# Antibody Fv variants against polyketide cyclase

Target, polyketide cyclase: MSQFSVFESTVLIHLPVHRVWELLTDWAAAPLWIHGIGSMHSDDPQLKVGTNLVYRVAGHERVYRVHELIENRLLILHTSENPDGLSYRYDLKDDAGYTEVVLQVAIINPDLSVEQCEELAANIRESEGDKLDQLRLYAEQAP

Starting Fv, with heavy and light chains each numbered sequentially: VH: QVQLVQSGAEVKKPGASVKVSCKAFGYIFKIYYIHWVRQAPGQGLEWVGWIDPYDGDTNYAQKFQGRVTMTRDTSISTAYMELSRLRSDDTAVYYCARELHLTAALEIWGQGTMVTVSS VL: DIQMTQSPSSVSASVGDRVTIACRASESVSNYLNWYQQRPGKAPQLLIYAAKSLQSGVPSRFSGSGSGTDFTLTINSLQPEDFATYYCQQYYDLPLTFGGGTKLEIK

Predicted starting complex, target first:
């Protein structure tokens, strides 16, 4: 229920919304634009609420769960089964034939103090703060 | 301030065991993996393994499998590495290190613990 | 295990020089490569992660490049504090492996 905002970023991607959605939800290609992950796989061939996305870094295994999904508009991923308790909210909006993407990252773990949230947030900004820019670069250089 | 503080130097005989502690300060211990890396005198860096403080899961380099045990006590934010059946070539500085969140980049390092194995 | 080979094993240079250190992986590690600096008697410090991303607080004279199997650390305009040993490390797969190190010495 409570949230601690980590960061928000916005990019304009020079592609139509349905194309950006396809790239965003192509889990197997996630390592091409997400720094530091080796793989990402869905446990379900259908993209739906409740689907688990398993990703790996050097033998680490972590899970994103699809919390909310509206095709071409909204994707919310949670790591609430992990100790960090994060929410990743992607909003897509048509902007004159291109796509505005907003990413909002928040800590949703109710057991963390404000000081604990501040330390974790600083670390996440360091490791993930350019995430949307990396998506934009990947998307605009794809055929 | 975020830091890792390790236990003091140890001198052991071959065949003994050593247990090195690594106490975390200034962050949420359970969220970040702790790695152990060693460095023999005048040599490079060698990965020993990692522990997930959340559930205690571990992964060890094959070279150490069967001789190393990594544990943690979340109530005191402390990770441990125990190495048994010590040999002279286990003489090294042993470091604990915390990774940058969602990466395996070792961002925060302890000061190191010298373990000397001599007959 | 993925072998990491660094070259040269040592280099002598003067303050103000540009130095390039190479790291080669025995198989592709994509961009999952880190660089560390270790001053004598100190723990290593992270310089670069994900091949090219500069850690917070690291001077802009440091840069990383490469992907796949071939990686380079470049130090522009060496400063006295840059004389240290540098290690690359892959995190594509377990076990994590380090290069043998490159010692940068004052000429």

The structures and outcomes described here are computed predictions, plausible but not verified by measurement.

## CDR-H3 and the light-chain loops

The model suggests that the first design, heavy E99D, leaves affinity for the target lower than that of the starting Fv, which remains the baseline. Both glutamate and aspartate at this CDR-H3 position hydrogen bond to target H60. Elsewhere, heavy Y27 loses target E119, light Y32 loses target G38, and heavy E107 comes near the like charge of target E126, although light Y49 gains packing there. The shorter side chain may keep its bond only by shifting the Fv.

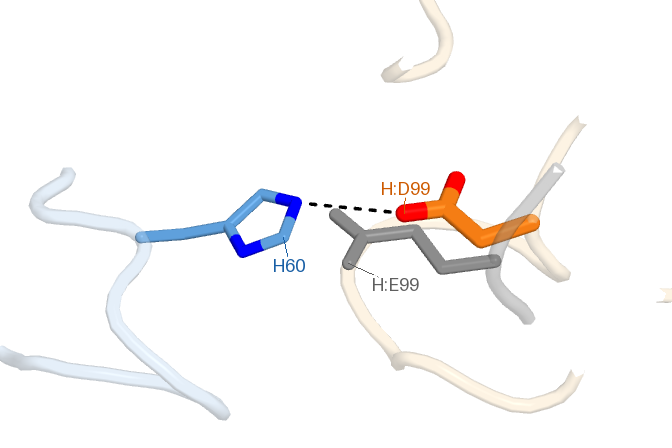
Heavy E99D beside target H60, with the old side chain in gray, the new one in orange and the target in blue. The close-ups each come from a single predicted structure, whose polar contacts are dashed; a bond that most other predictions lack is treated as absent in the text.

The model says heavy L102I + light S56R weakens the interface, and the pair is not kept. In CDR-H3, isoleucine rests against target Y55 and E128 as leucine does. In CDR-L2, arginine keeps the backbone hydrogen bond to target E126 and adds packing and a salt bridge. Heavy W50 gains a bond to the backbone of target A58, while heavy L100 loses contact with target E126. The new polar contacts do not offset the cost, which could come from either edit.

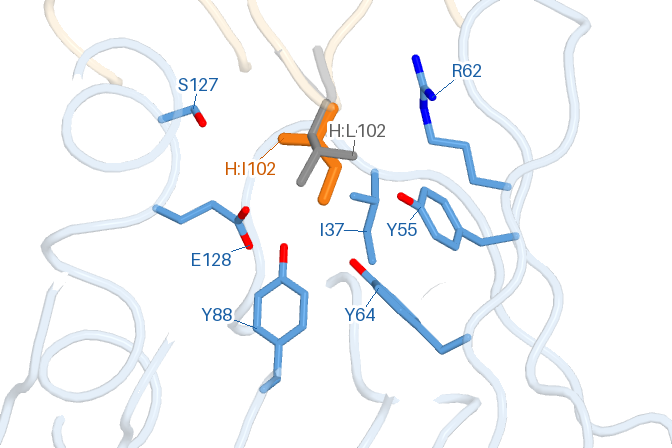
Heavy L102I among target I37, Y55, R62, Y64, Y88, S127 and E128.

Swapped into the baseline, light S56K does not appreciably alter predicted binding, so serine stays. Lysine keeps the backbone bond to target E126 without forming a salt bridge. Light Y49 gains packing on that glutamate, while the acidic heavy E107 draws close to it. Tolerance of a positive charge here hints that heavy L102I is the costly half of the previous pair, though lysine is an imperfect stand-in for arginine.

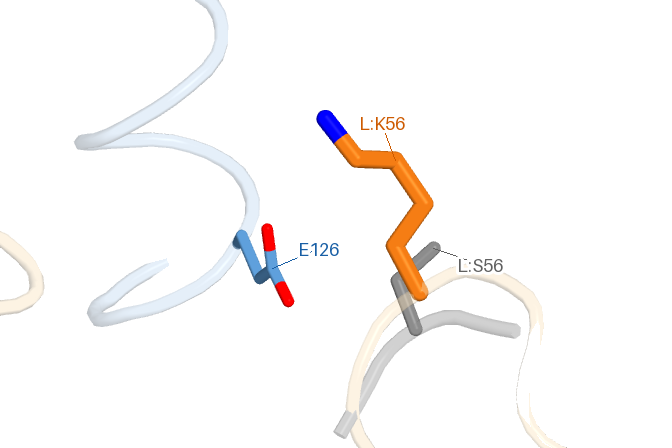
Light S56K beside target E126.

Light L94D yields a binder predicted to be about equivalent to the baseline and is not carried forward. The CDR-L3 leucine lies against target loop residues A58 and G59, which aspartate only grazes. Light Y32 meanwhile gains a hydrogen bond to the backbone of target P31. Either the leucine's packing is worth little or the new bond compensates.

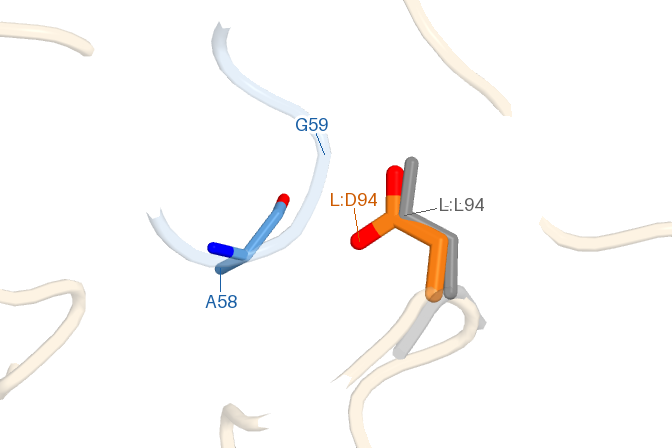
Light L94D beside target A58 and G59.

## Packing positions in CDR-H3 and CDR-H1

The model suggests that heavy L100Y leaves affinity far lower than before, and leucine is retained. This CDR-H3 residue sits against target E126 and S127 on a helix. With tyrosine, the complex cannot be placed reliably, so there are no new contacts to read. A long, rigid aromatic side chain may simply not fit against the helix.

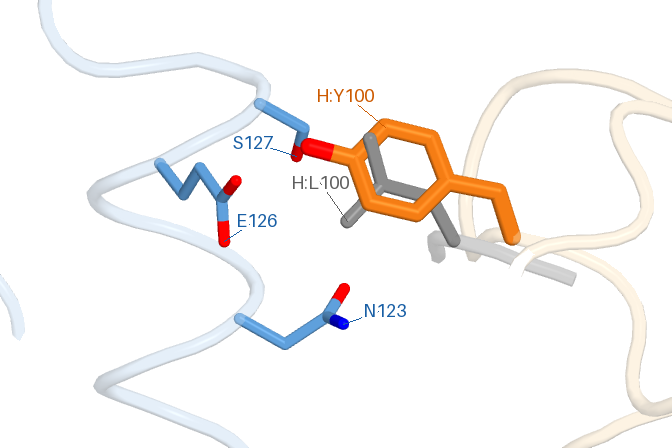
Heavy L100Y with target N123, E126 and S127.

According to the model, heavy I31F weakens the interface, so the baseline stands. The CDR-H1 isoleucine contacts target P83, D84 and L120. Phenylalanine keeps these and also reaches target L112, but heavy E107 again ends up near target E126. The extra hydrophobic contact brings no net benefit, perhaps because the ring fits the site less comfortably.

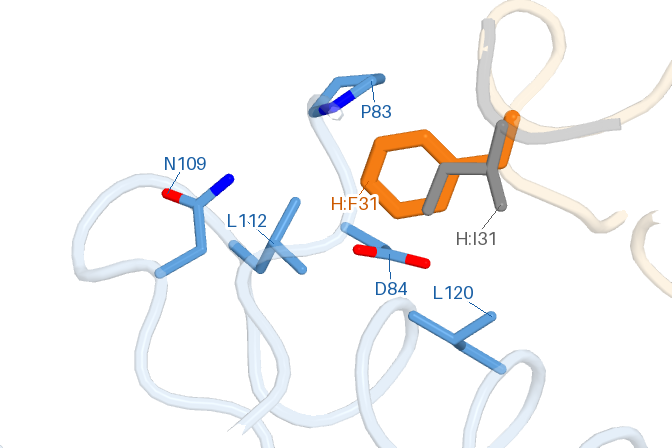
Heavy I31F among target P83, D84, N109, L112 and L120.

Introduced together, heavy Y33D + light Y91D severely impair predicted binding and are dropped. In the baseline, heavy Y33 in CDR-H1 leans on target H60, and light Y91 in CDR-L3 just brushes target G36 and A58. The variant has no dependable bound structure. Replacing both rings with carboxylates could remove support for the loops or concentrate too much negative charge, but this design cannot separate the edits.

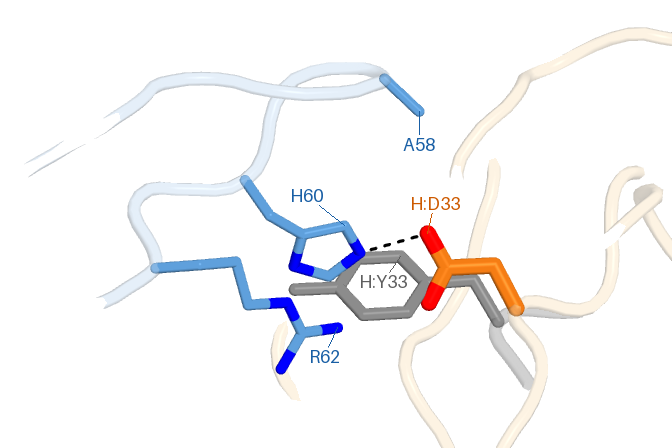
Heavy Y33D with target A58, H60 and R62.

## The target helix and H60

Light Q55K, applied to this Fv, yields a binder predicted to be tighter, which becomes the baseline. Glutamine at this CDR-L2 position hardly reaches target E126, whereas lysine lies against it. Closer packing and a positive charge beside an acidic stretch of helix are plausible reasons, although this structure shows no salt bridge between them.

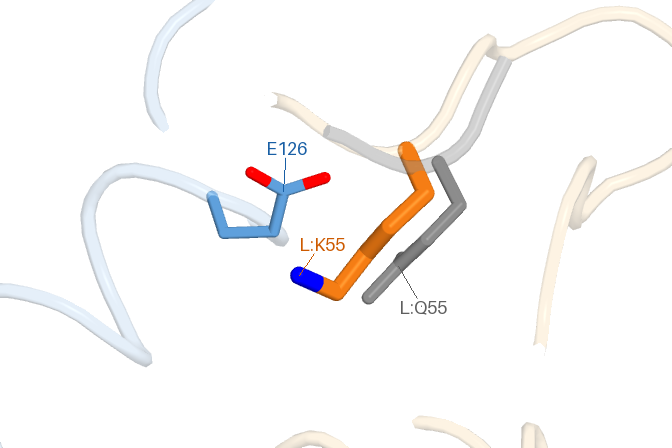
Light Q55K beside target E126.

The model suggests that heavy E99S leaves affinity far below the new baseline's, so glutamate stays. Here heavy E99 makes only marginal contact with target H60, yet the serine variant cannot be positioned with confidence. So slight a contact does not explain the loss. The glutamate may help hold CDR-H3 in shape.

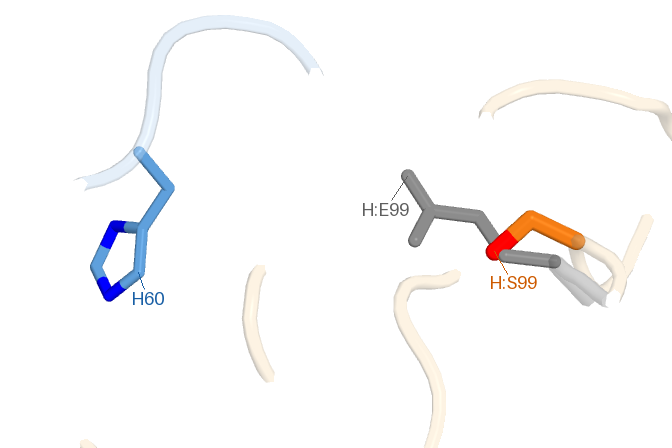
Heavy E99S beside target H60.

The model says heavy R98N + H101V greatly weakens the interface, and neither CDR-H3 edit is kept. Asparagine gives up the arginine's salt bridge to target E119 and finds no lasting partner. Valine retains the backbone bond to target N123 and packs there, but loses the histidine's hydrogen bond to target D84, backbone bond to S127 and packing on I124. Heavy V2 and I31 also lose target E119 and D84, respectively. Both edits remove likely anchors, and their shares of the loss are unknown.

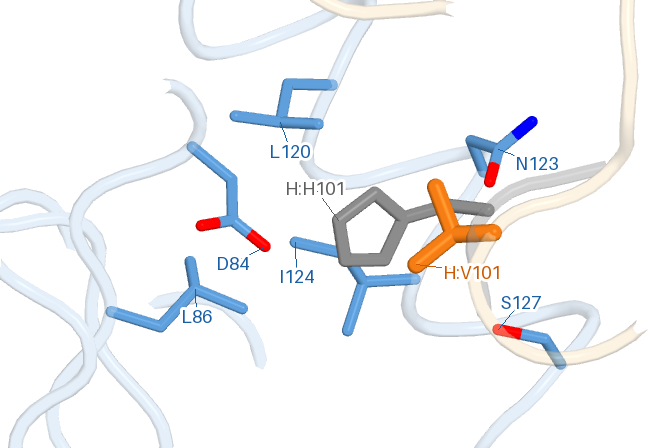
Heavy H101V among target D84, L86, L120, N123, I124 and S127.

## CDR-L1 and CDR-H1 against the target loops

Swapped into the baseline, light Y32N boosts predicted binding and is carried forward with light Q55K. The CDR-L1 tyrosine covers target G36, I37 and G38 and hydrogen bonds to the I37 backbone, while asparagine only skims this segment. The contacts do not account for the gain. One possibility is that removing the ring lets the rest of the Fv seat better.

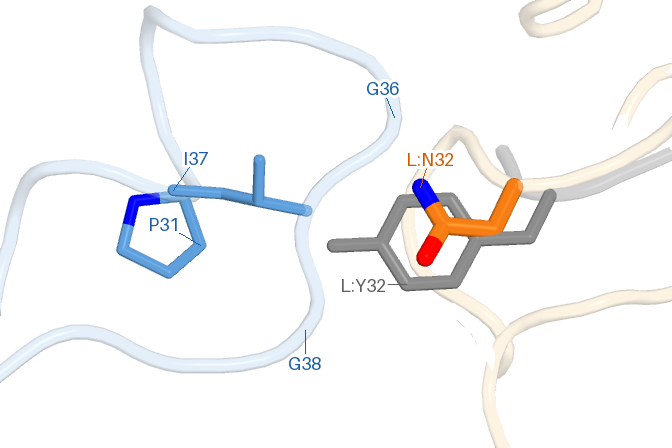
Light Y32N with target P31, G36, I37 and G38.

Heavy K30A + I31L yields a looser binder in the model and is set aside. Heavy position 30 scarcely meets target P83 as either residue, and leucine at 31 contacts target P83, D84 and L120 just as isoleucine does. The unchanged partners leave the result unexplained. A preference for isoleucine's shape would agree with heavy I31F, but losing the lysine's charge could also matter.

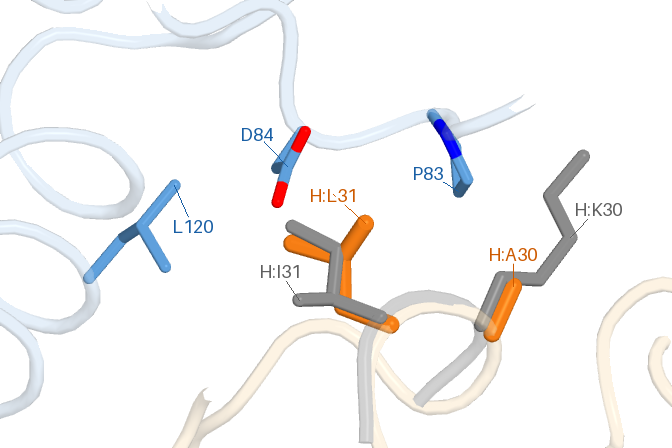
Heavy K30A + I31L with target P83, D84 and L120.

## Around target H60, E126 and A58

On the baseline that now includes light Y32N, the model suggests that heavy E99S again leaves affinity far lower, and it is rejected. This time glutamate hydrogen bonds to target H60, and serine holds no stable contact with the target. Since aspartate falls short even with that bond, the position probably needs both the length and the charge of glutamate.

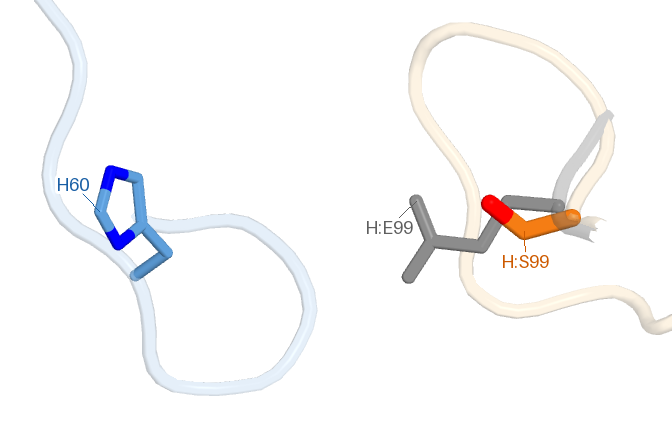
Heavy E99S next to target H60.

The model says light S56N leaves the interface about as strong as before, so serine remains. Asparagine keeps the backbone bond to target E126 and trades serine's side-chain hydrogen bond for packing. Light K55 gains a salt bridge to the same glutamate, possibly offset by the approach of heavy E107. The backbone bond survives every substitution tried here, which may explain the tolerance of lysine and asparagine.

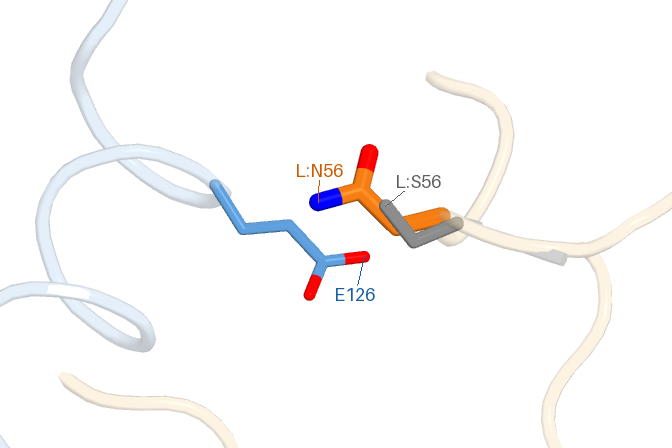
Light S56N beside target E126.

Placed in the baseline, heavy I28A + Y33D improves predicted binding, and both CDR-H1 edits are kept. Alanine still touches target Q116 but gives up L112. Aspartate replaces the tyrosine's packing on target H60 with a hydrogen bond and forms a salt bridge to target R62. Heavy D52 now bonds to and packs against target H60, heavy Y32 gains packing on target E119, and heavy L102 loses target R62.

Matching an acid to this basic patch is an attractive explanation, but neither edit is tested alone. The earlier loss with heavy Y33D may therefore reflect its partner, light Y91D, though the baseline also differs.

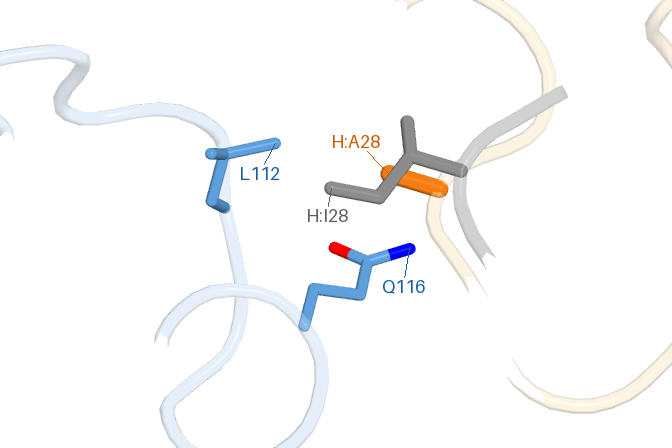
Heavy I28A with target L112 and Q116.

Light L96S yields a binder expected to roughly match the baseline and is not adopted. The CDR-L3 leucine touches target A58, while serine has no persistent target contact. Light Y91 takes up packing on target A58, which may compensate. In CDR-H3, heavy H101 shifts packing from target N123 to D84, and heavy L102 loses target I37.

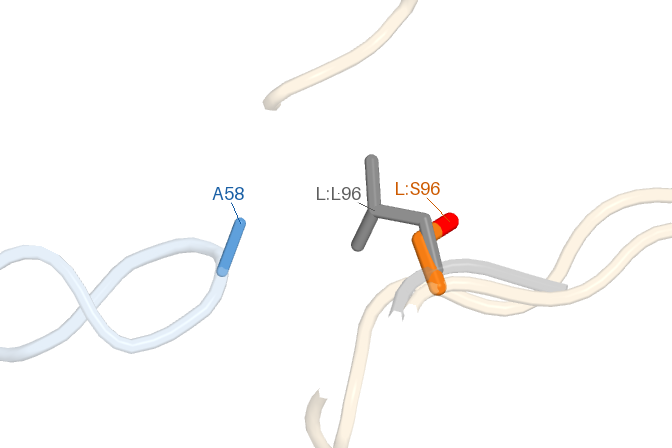
Light L96S beside target A58.

## The whole interface

The best design carries heavy I28A + Y33D and light Y32N + Q55K. It is predicted to bind far better than the starting Fv, and its interface is modelled with confidence.

Its sequence: VH: QVQLVQSGAEVKKPGASVKVSCKAFGYAFKIYDIHWVRQAPGQGLEWVGWIDPYDGDTNYAQKFQGRVTMTRDTSISTAYMELSRLRSDDTAVYYCARELHLTAALEIWGQGTMVTVSS VL: DIQMTQSPSSVSASVGDRVTIACRASESVSNNLNWYQQRPGKAPQLLIYAAKSLKSGVPSRFSGSGSGTDFTLTINSLQPEDFATYYCQQYYDLPLTFGGGTKLEIK

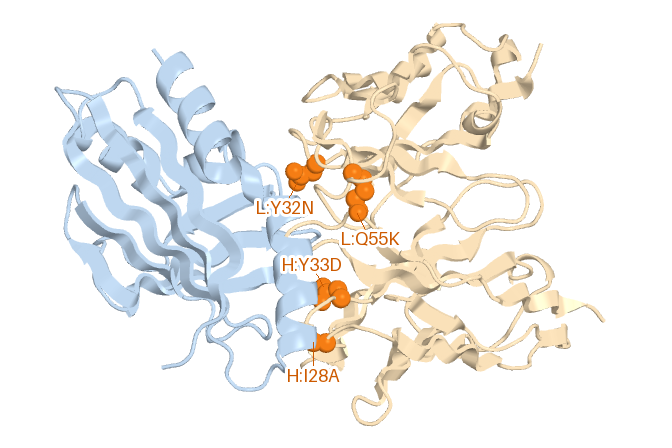
The whole final complex, with the target in pale blue, the Fv in pale orange and side chains that differ from the start as orange spheres.

The predictions favor an interface built around CDR-H3. Heavy R98 supplies a positive charge for target E119, and heavy H101 links target D84 to the helix at N123, I124 and S127. Leucine is preferred at heavy 100 and probably at 102. Heavy 99 should stay glutamate, even though its direct contact with target H60 comes and goes.

Around that core, the model favors complementary charge: lysine at light 55 beside target E126, and aspartate at heavy 33 facing target H60 and R62, the latter supported only together with alanine at heavy 28. It prefers isoleucine at heavy 31 against target P83 and D84, and the smaller, polar asparagine over tyrosine at light 32. Light 56, 94 and 96 accept the single edits tried without clear gain.

The predictions argue against aromatic rings at heavy 31 or 100, a shorter side chain at heavy 99, replacing heavy R98 and H101 together, and pairing aspartates at heavy 33 and light 91. On this target, fit and charge appear to be better guides than added contacts alone.